Scientist: The target is the thioredoxin domain of bovine mitochondrial thioredoxin: TFNIQDGPDFQDRVVNSETPVVVDFHAQWCGPCKILGPRLEKVVAKQHGKVVMAKVDIDDHTDLALEYEVSAVPTVLAMKNGDVVDKFVGIKDEDQLEAFLKKLIG

The starting nanobody, numbered sequentially along its chain, is: EVQVVESGGGLVQPGGSLRLSCAASGFPSSSEPYNMAWYRQAPGNQHERVAIIDYDGRTDYRDSVKGRFTISRDNAKNTGYLQMNSLKSEDTAVYYCATILIENLPAGIQAIYWGQGTQVTVSS

Modelled complex:
């Protein structure tokens, strides 16, 4: 799990990633984000490196949120080969997160 | 649909003051809890959050504006304000208001609605 530092960082570590990436758009004022983030980190850790998690703080990277049409938090994008292939908005439980990742990895 | 309209931008000299207004409407219900935030984008820079005020009146500010900017709201009018004092050339930007709906359901979705922006220019 890593925090995106800037646009080039996102390009290199997410868009150009050879491994599927889940991108967690969040904000420090977002209470639900504080629940989802650790839960998603836990589920991603179980995938043994088959997926990586990137975190984007929308207050620091508002342009990325706008580019990917993120209009609510938390929003999680599933990205593969530089493309968004799935997404969800809001809190999910571990079973829902596992299903989400299985579709991305599988 | 929630709509957000900013006003109050303009040209001011360094050390001057401006008050921005953010009028919000179209809420799903009259008691919908929401936060208001101000973001800005200077030429050649990324957007950054300047200030936020929650429904209970709690505030948070970017360090570079603390002590100079004050965010407030009038819940009866669904209007937020950004009082900008001791303005510097670095504050020159388009300022955007955002309204953030707070869903109290288990889904925890916080939808964000942006205004079109108002220009603030601080120049000698």
């Amino acid at each position: 799990t890593f925090n995106i530092q800037d646009g080039p960082d996102f390009q290199d570590r997410v868009v150009n990633s050879e491994t599927p990436v889940v991108v967690d758009f969040h904000a420090q004022w977002c209470g639900p984000c504080k629940i989802l983030g650790p839960r998603l980190e836990k589920v991603v850790a179980k995938q043994h490196g088959k997926v990586v998690m990137a975190k984007v703080d929308i207050d620091d990277h508002t342009d990325l949120a706008l580019e990917y049409e993120v209009s609510a938090v938390p929003t999680v994008l599933a990205m593969k080969n530089g493309d968004v292939v799935d997404k969800f908005v809001g809190i999910k439980d571990e079973d829902q997160l596992e299903a989400f990742l299985k579709k991305l990895i599988g | 649909e929630v709509q957000v309209v900013e006003s109050g931008g303009g040209l001011v000299q360094p050390g001057g003051s401006l008050r921005l207004s953010c009028a919000a409407s179209g809420f799903p219900s009259s008691s919908e809890p929401y936060n208001m935030a101000w973001y800005r984008q200077a030429p050649g820079n990324q957007h950054e959050r300047v200030a936020i005020i929650d429904y209970d009146g709690r505030t948070d500010y970017r360090d570079s504006v603390k002590g100079r900017f004050t965010i407030s709201r009038d819940n009866a009018k669904n209007t937020g304000y950004l009082q900008m004092n001791s303005l510097k050339s670095e504050d020159t930007a388009v300022y955007y208001c955002a309204t953030i709906l707070i869903e109290n359901l288990p889904a925890g979705i916080q939808a964000i609605y942006w205004g079109q922006g108002t220009q603030v220019t601080v120049s000698s």

All structures and binding outcomes here come from computation, not measurement.

Which binds more tightly, the P106F candidate or the starting design?

Colleague: The starting design, by a wide predicted margin. P106, in the binder's CDR3 loop, only grazes target I91, yet with phenylalanine the binder cannot be placed reliably. The bulky ring may disturb the loop.

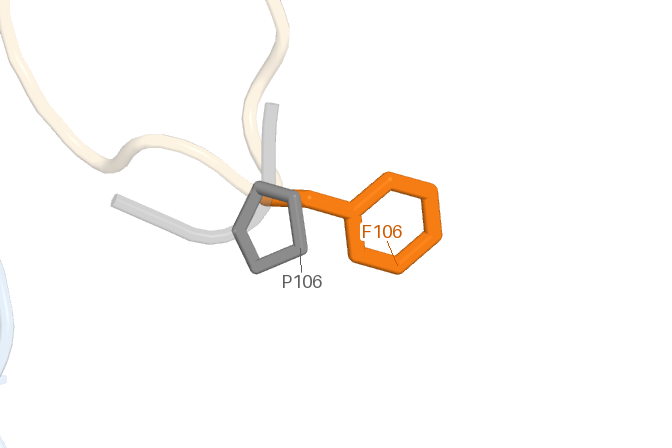
P106F, with the old side chain gray and the new one orange; target residues, otherwise blue, are too distant to appear. In every panel, a dashed line is a polar contact in that particular model; the text goes by what most predictions agree on, which may be fewer bonds.

Scientist: Is P28A/P33I/Q110E a downgrade from the incumbent, our best design so far?

Colleague: Yes, a large predicted downgrade, with no dependable binding arrangement. Binder P28 and P33, in CDR1, have no stable target contact, while Q110 in CDR3 rests against target C30 and P32 and shares a backbone hydrogen bond with V73. No single replacement can be blamed.

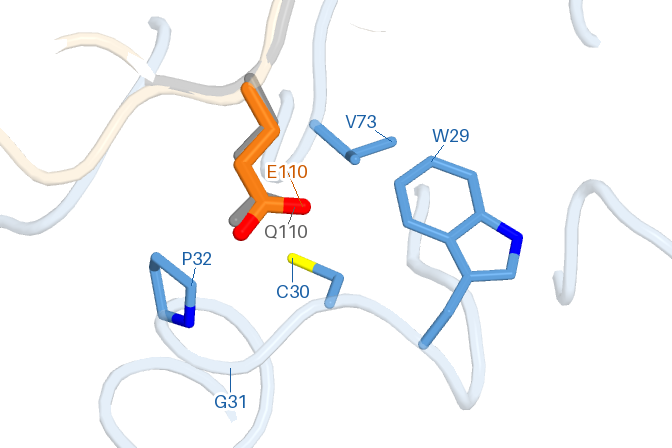
Q110E beside target W29, C30, G31, P32 and V73.

Scientist: After I100L/G108R/I112R, how well does the nanobody bind?

Colleague: Probably far less well, and its placement becomes uncertain. In the incumbent's CDR3, I100 and I112 both meet target W29, while G108 skims target P32, V73, P74 and I91. Long, charged arginines may fit this largely nonpolar surface poorly, though the effects aren't separated.

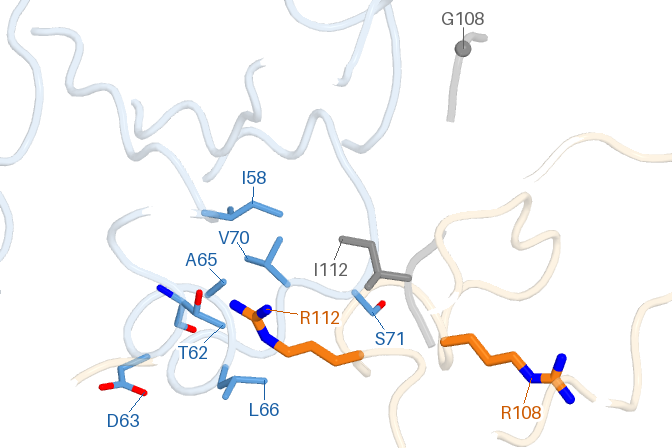
I112R and G108R overlaid on the incumbent's pose, with target I58, T62, D63, L66 and S71.

Scientist: Which binds more tightly, I112Q alone or the incumbent?

Colleague: The incumbent, by far, in the prediction. Binder I112 nestles against target W29, S71, A72 and V73, its backbone hydrogen-bonded to that of S71. Glutamine yields no convincing complex, suggesting that a polar amide is costly to bury here.

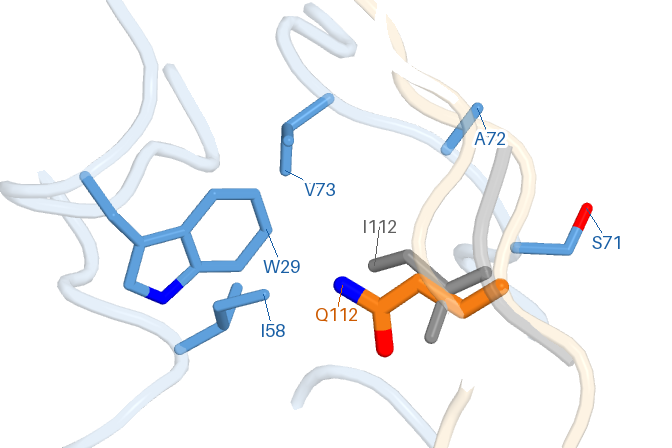
I112Q overlaid on the incumbent's pose, among target W29, I58, S71, A72 and V73.

Scientist: Should G108V/A111I count as a downgrade?

Colleague: Yes, a predicted downgrade. In CDR3, V108 now presses on target P32, while I111, like the alanine, only brushes S71 and A72. Binder A107 gains contact with target G90 but loses its backbone hydrogen bond to I91. Binder Q110 trades target P32 for W29 and a hydrogen bond to G31, and binder I112 loses A72. The added bulk seems to shift the loop.

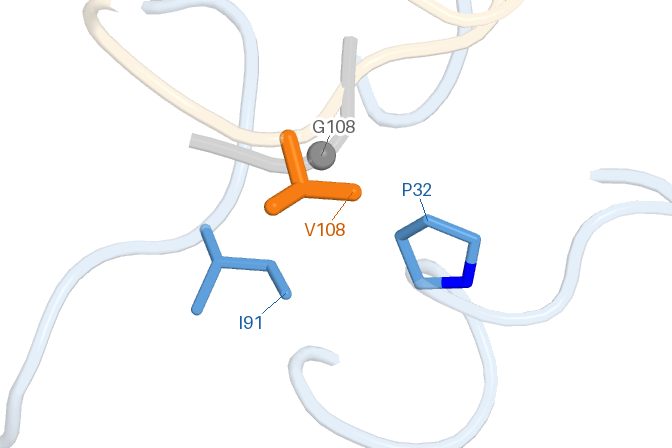
G108V beside target P32 and I91.

Scientist: How well does it bind after L105P?

Colleague: Probably better, so this becomes the incumbent. Neither residue at this CDR3 position steadily touches the target, and binder framework residue W114 loses contact with target L66, so contacts don't explain the gain. Proline might restrain the loop usefully.

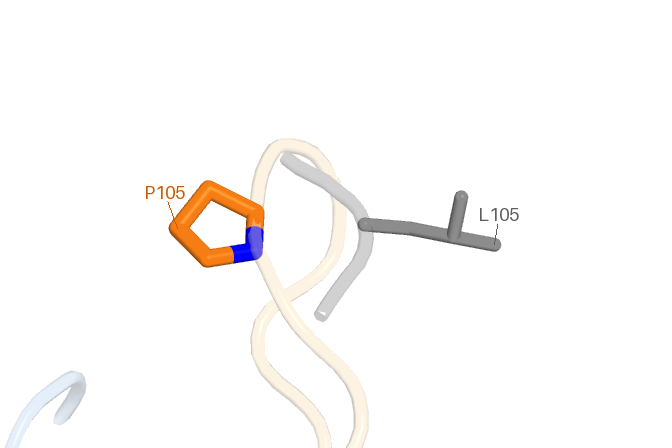
L105P, with no target residue near enough to show.

Scientist: Between D54Q/Q110E and this new incumbent, which binds more tightly?

Colleague: The candidate is predicted to, and both replacements carry forward. In CDR2, Q54 reaches target W29, where aspartate has no lasting contact. Binder E110 keeps glutamine's contacts with target C30, P32 and V73, and binder W114 regains L66. The extra contact with tryptophan may help, but neither replacement is isolated.

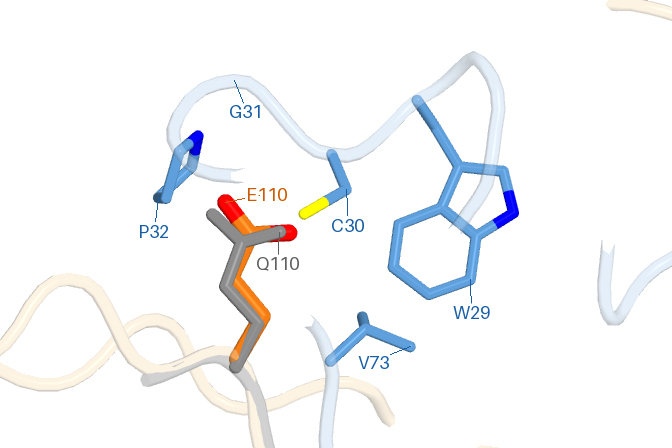
Q110E with target W29, C30, G31, P32 and V73.

Scientist: Is S31N/P33I/P105T a step down?

Colleague: No, a predicted upgrade, and all three are kept. These CDR1 and CDR3 positions make no consistent target contact before or after, so the cause is unclear. With P33I and Q110E both accepted, P28A becomes a suspect in their earlier joint loss, although the surrounding sequence differs.

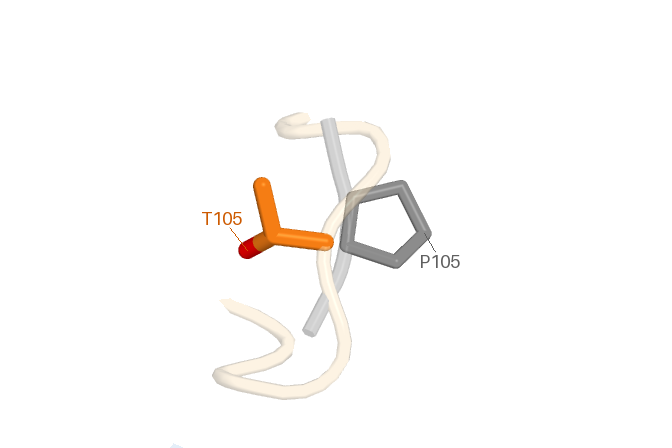
P105T, with no target residue within drawing range.

Scientist: After I109P, how well does it bind?

Colleague: Probably much less well. Binder I109 in CDR3 leans on target V89, and proline keeps that contact while adding A72. Contacts alone don't account for the loss, but proline may strain a stretch whose neighbors hydrogen-bond to the target's backbone.

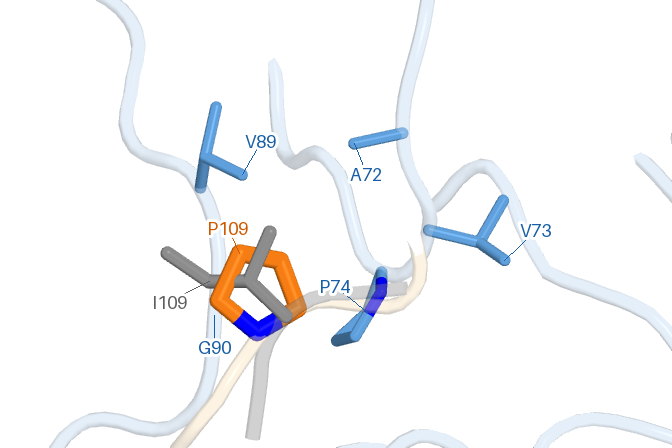
I109P among target A72, V73, P74, V89 and G90.

Scientist: Which holds the target more tightly, I112V or the incumbent?

Colleague: The incumbent is expected to. Valine preserves the backbone hydrogen bond to target S71 but gives up isoleucine's packing against W29, S71 and A72. One carbon smaller, it apparently cannot fill the space.

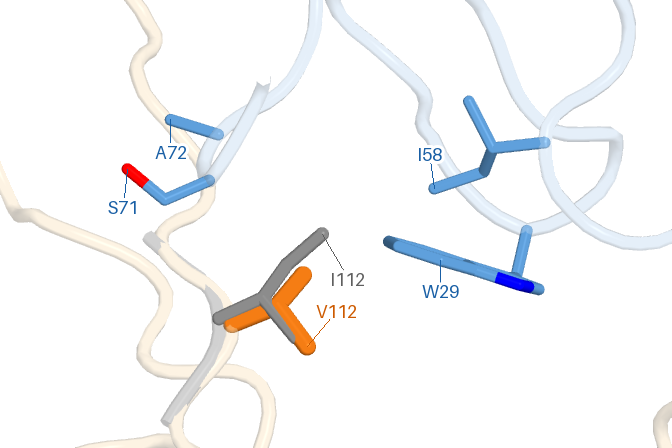
I112V near target W29, I58, S71 and A72.

Scientist: Should we consider I100P a downgrade?

Colleague: Yes, a severe one in the prediction. Binder I100 lies against target W29, and with proline no trustworthy complex emerges. Proline may both remove that hydrophobic support and distort the base of CDR3.

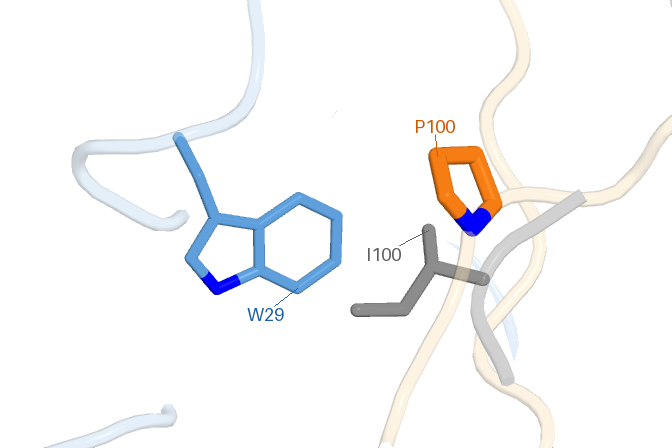
I100P beside target W29.

Scientist: How does binding fare after P106A?

Colleague: Probably about as well as before, so the incumbent stays. Alanine loses proline's light touch on target I91 at no evident cost. That suggests phenylalanine's trouble here comes from its bulk more than from removing proline.

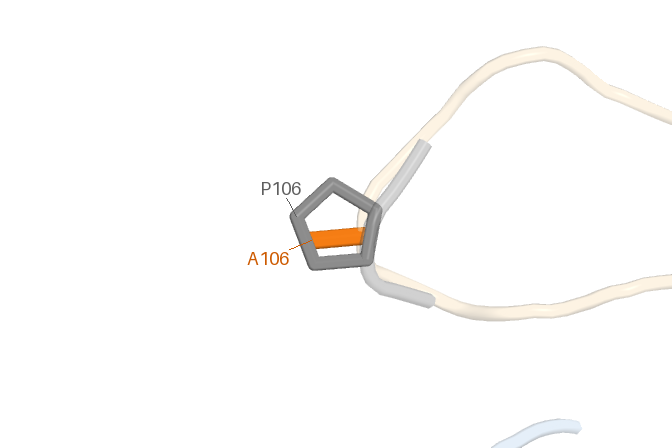
P106A, with no target residue close enough to appear.

Scientist: Compare I112D with the incumbent: which binds more tightly?

Colleague: The incumbent, by a large computed margin. Isoleucine fits against target W29, S71 and A72, whereas aspartate leaves the binder without a credible placement. A short, charged side chain presumably fills the space poorly and resists losing its water.

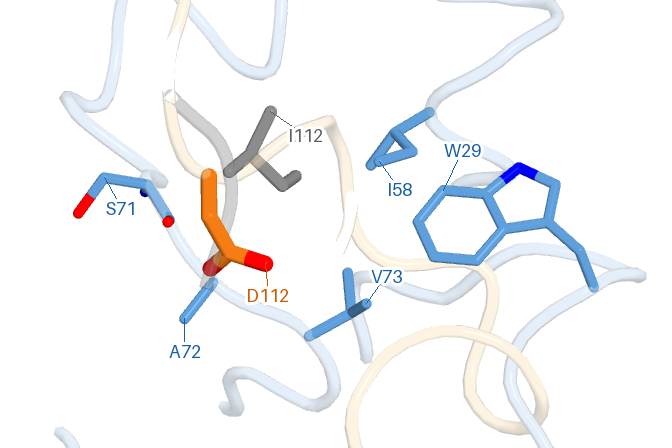
I112D overlaid on the incumbent's pose, with target W29, I58, S71, A72 and V73.

Scientist: Does G108S amount to a downgrade?

Colleague: Yes, a steep predicted one. Glycine lightly skirts target P32, V73, P74, G90 and I91, while serine sits firmly against P32 and I91. Since even this small side chain hurts, the loop may need glycine's close approach or backbone freedom.

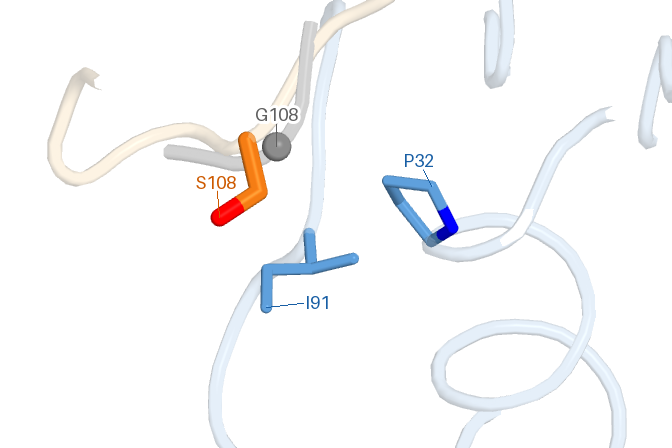
G108S beside target P32 and I91.

Scientist: After G108M/E110V, how well does it bind?

Colleague: Probably far less well. Binder M108 presses on target P32 and I91, as serine does. Binder V110 retains target P32 and the backbone bond to V73, but exchanges C30 for packing against W29 and V73. Losing glycine could be enough, so valine's share is unknown.

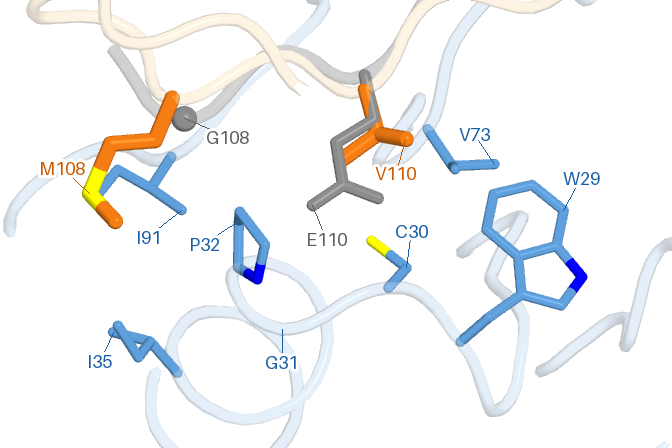
E110V and G108M with target W29, C30, P32, V73 and I91.

Scientist: Which binds more tightly, E110F or the incumbent?

Colleague: The incumbent, by far, as modelled. Phenylalanine leaves target C30 and P32 for W29, I58, A65 and V70 through V73, and its backbone hydrogen bond moves from V73 to S71. It seems to take over binder I112's site, pulling the loop out of register.

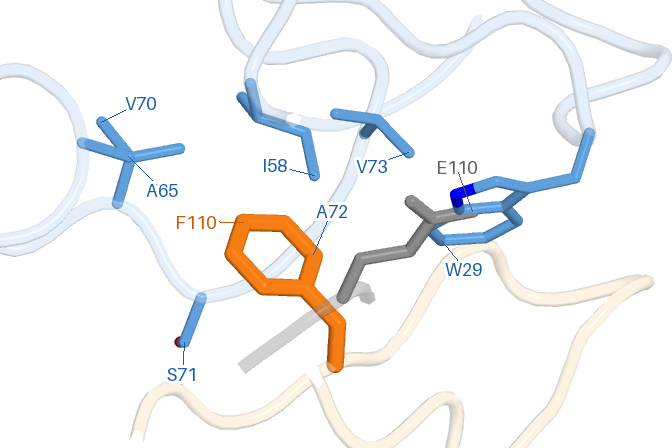
E110F, with the old binder overlaid on the new pose, among target W29, I58, A65, V70, S71, A72 and V73.

Scientist: Is I100F/A111L/I112L a downgrade?

Colleague: Yes, a major predicted downgrade, with no reliable complex. The incumbent's isoleucines both touch target W29, and its A111 grazes S71 and A72. All the replacements are hydrophobic, so shape probably matters too, though their effects can't be separated.

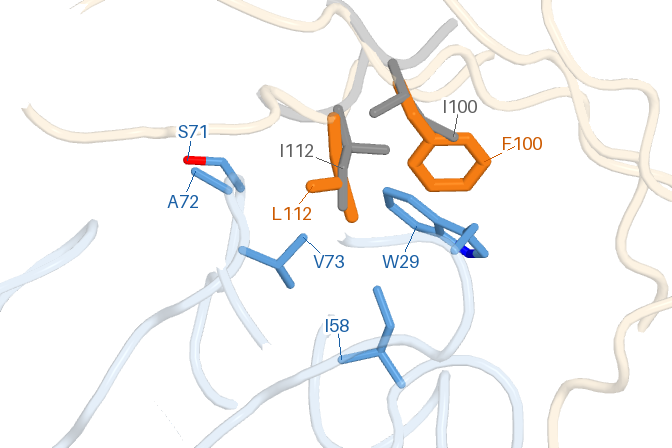
I112L and I100F with target W29, I58, S71, A72 and V73.

Scientist: Which design is best overall?

Colleague: The one carrying S31N/P33I/D54Q/L105T/Q110E, which has a confidently modelled interface and is predicted to bind far better than the start: EVQVVESGGGLVQPGGSLRLSCAASGFPSSNEIYNMAWYRQAPGNQHERVAIIQYDGRTDYRDSVKGRFTISRDNAKNTGYLQMNSLKSEDTAVYYCATILIENTPAGIEAIYWGQGTQVTVSS

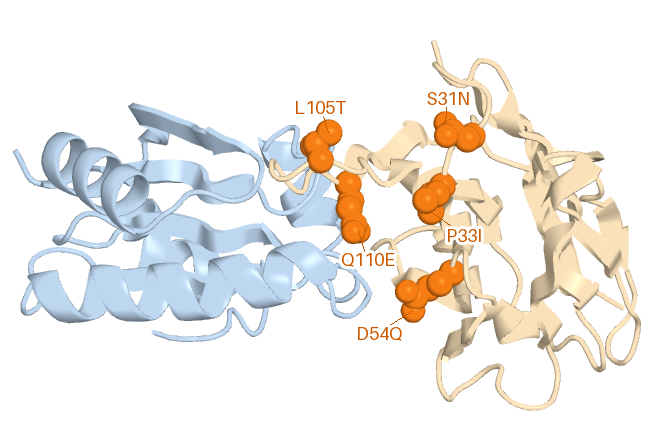
The final complex, with the target pale blue, the binder pale orange and side chains changed from the start as orange spheres.

Scientist: So what does this target want from a binder?

Colleague: The predictions favor a CDR3 that pairs backbone to backbone with the target: binder A107 with I91, E110 with V73, and I112 with S71. They favor hydrophobic support for target W29 from binder I52, I100 and I112, and for target V89 from I109. Isoleucine at 112 beats smaller, polar and charged alternatives, glycine is preferred at 108, and glutamate or glutamine suits 110.

In the binder's framework, Y39 hydrogen-bonds to target D59 and R49 forms a salt bridge with it, while Q46, H47 and W114 cover the helix bearing T62, D63 and L66. No candidate tests these residues or I52.

The predicted gains come from replacements that leave this core largely intact, often at positions away from the target. The predictions disfavor proline at binder positions 100 and 109 and phenylalanine at 106 and 110, and they suggest that extra contact is no substitute for preserving the loop's fit.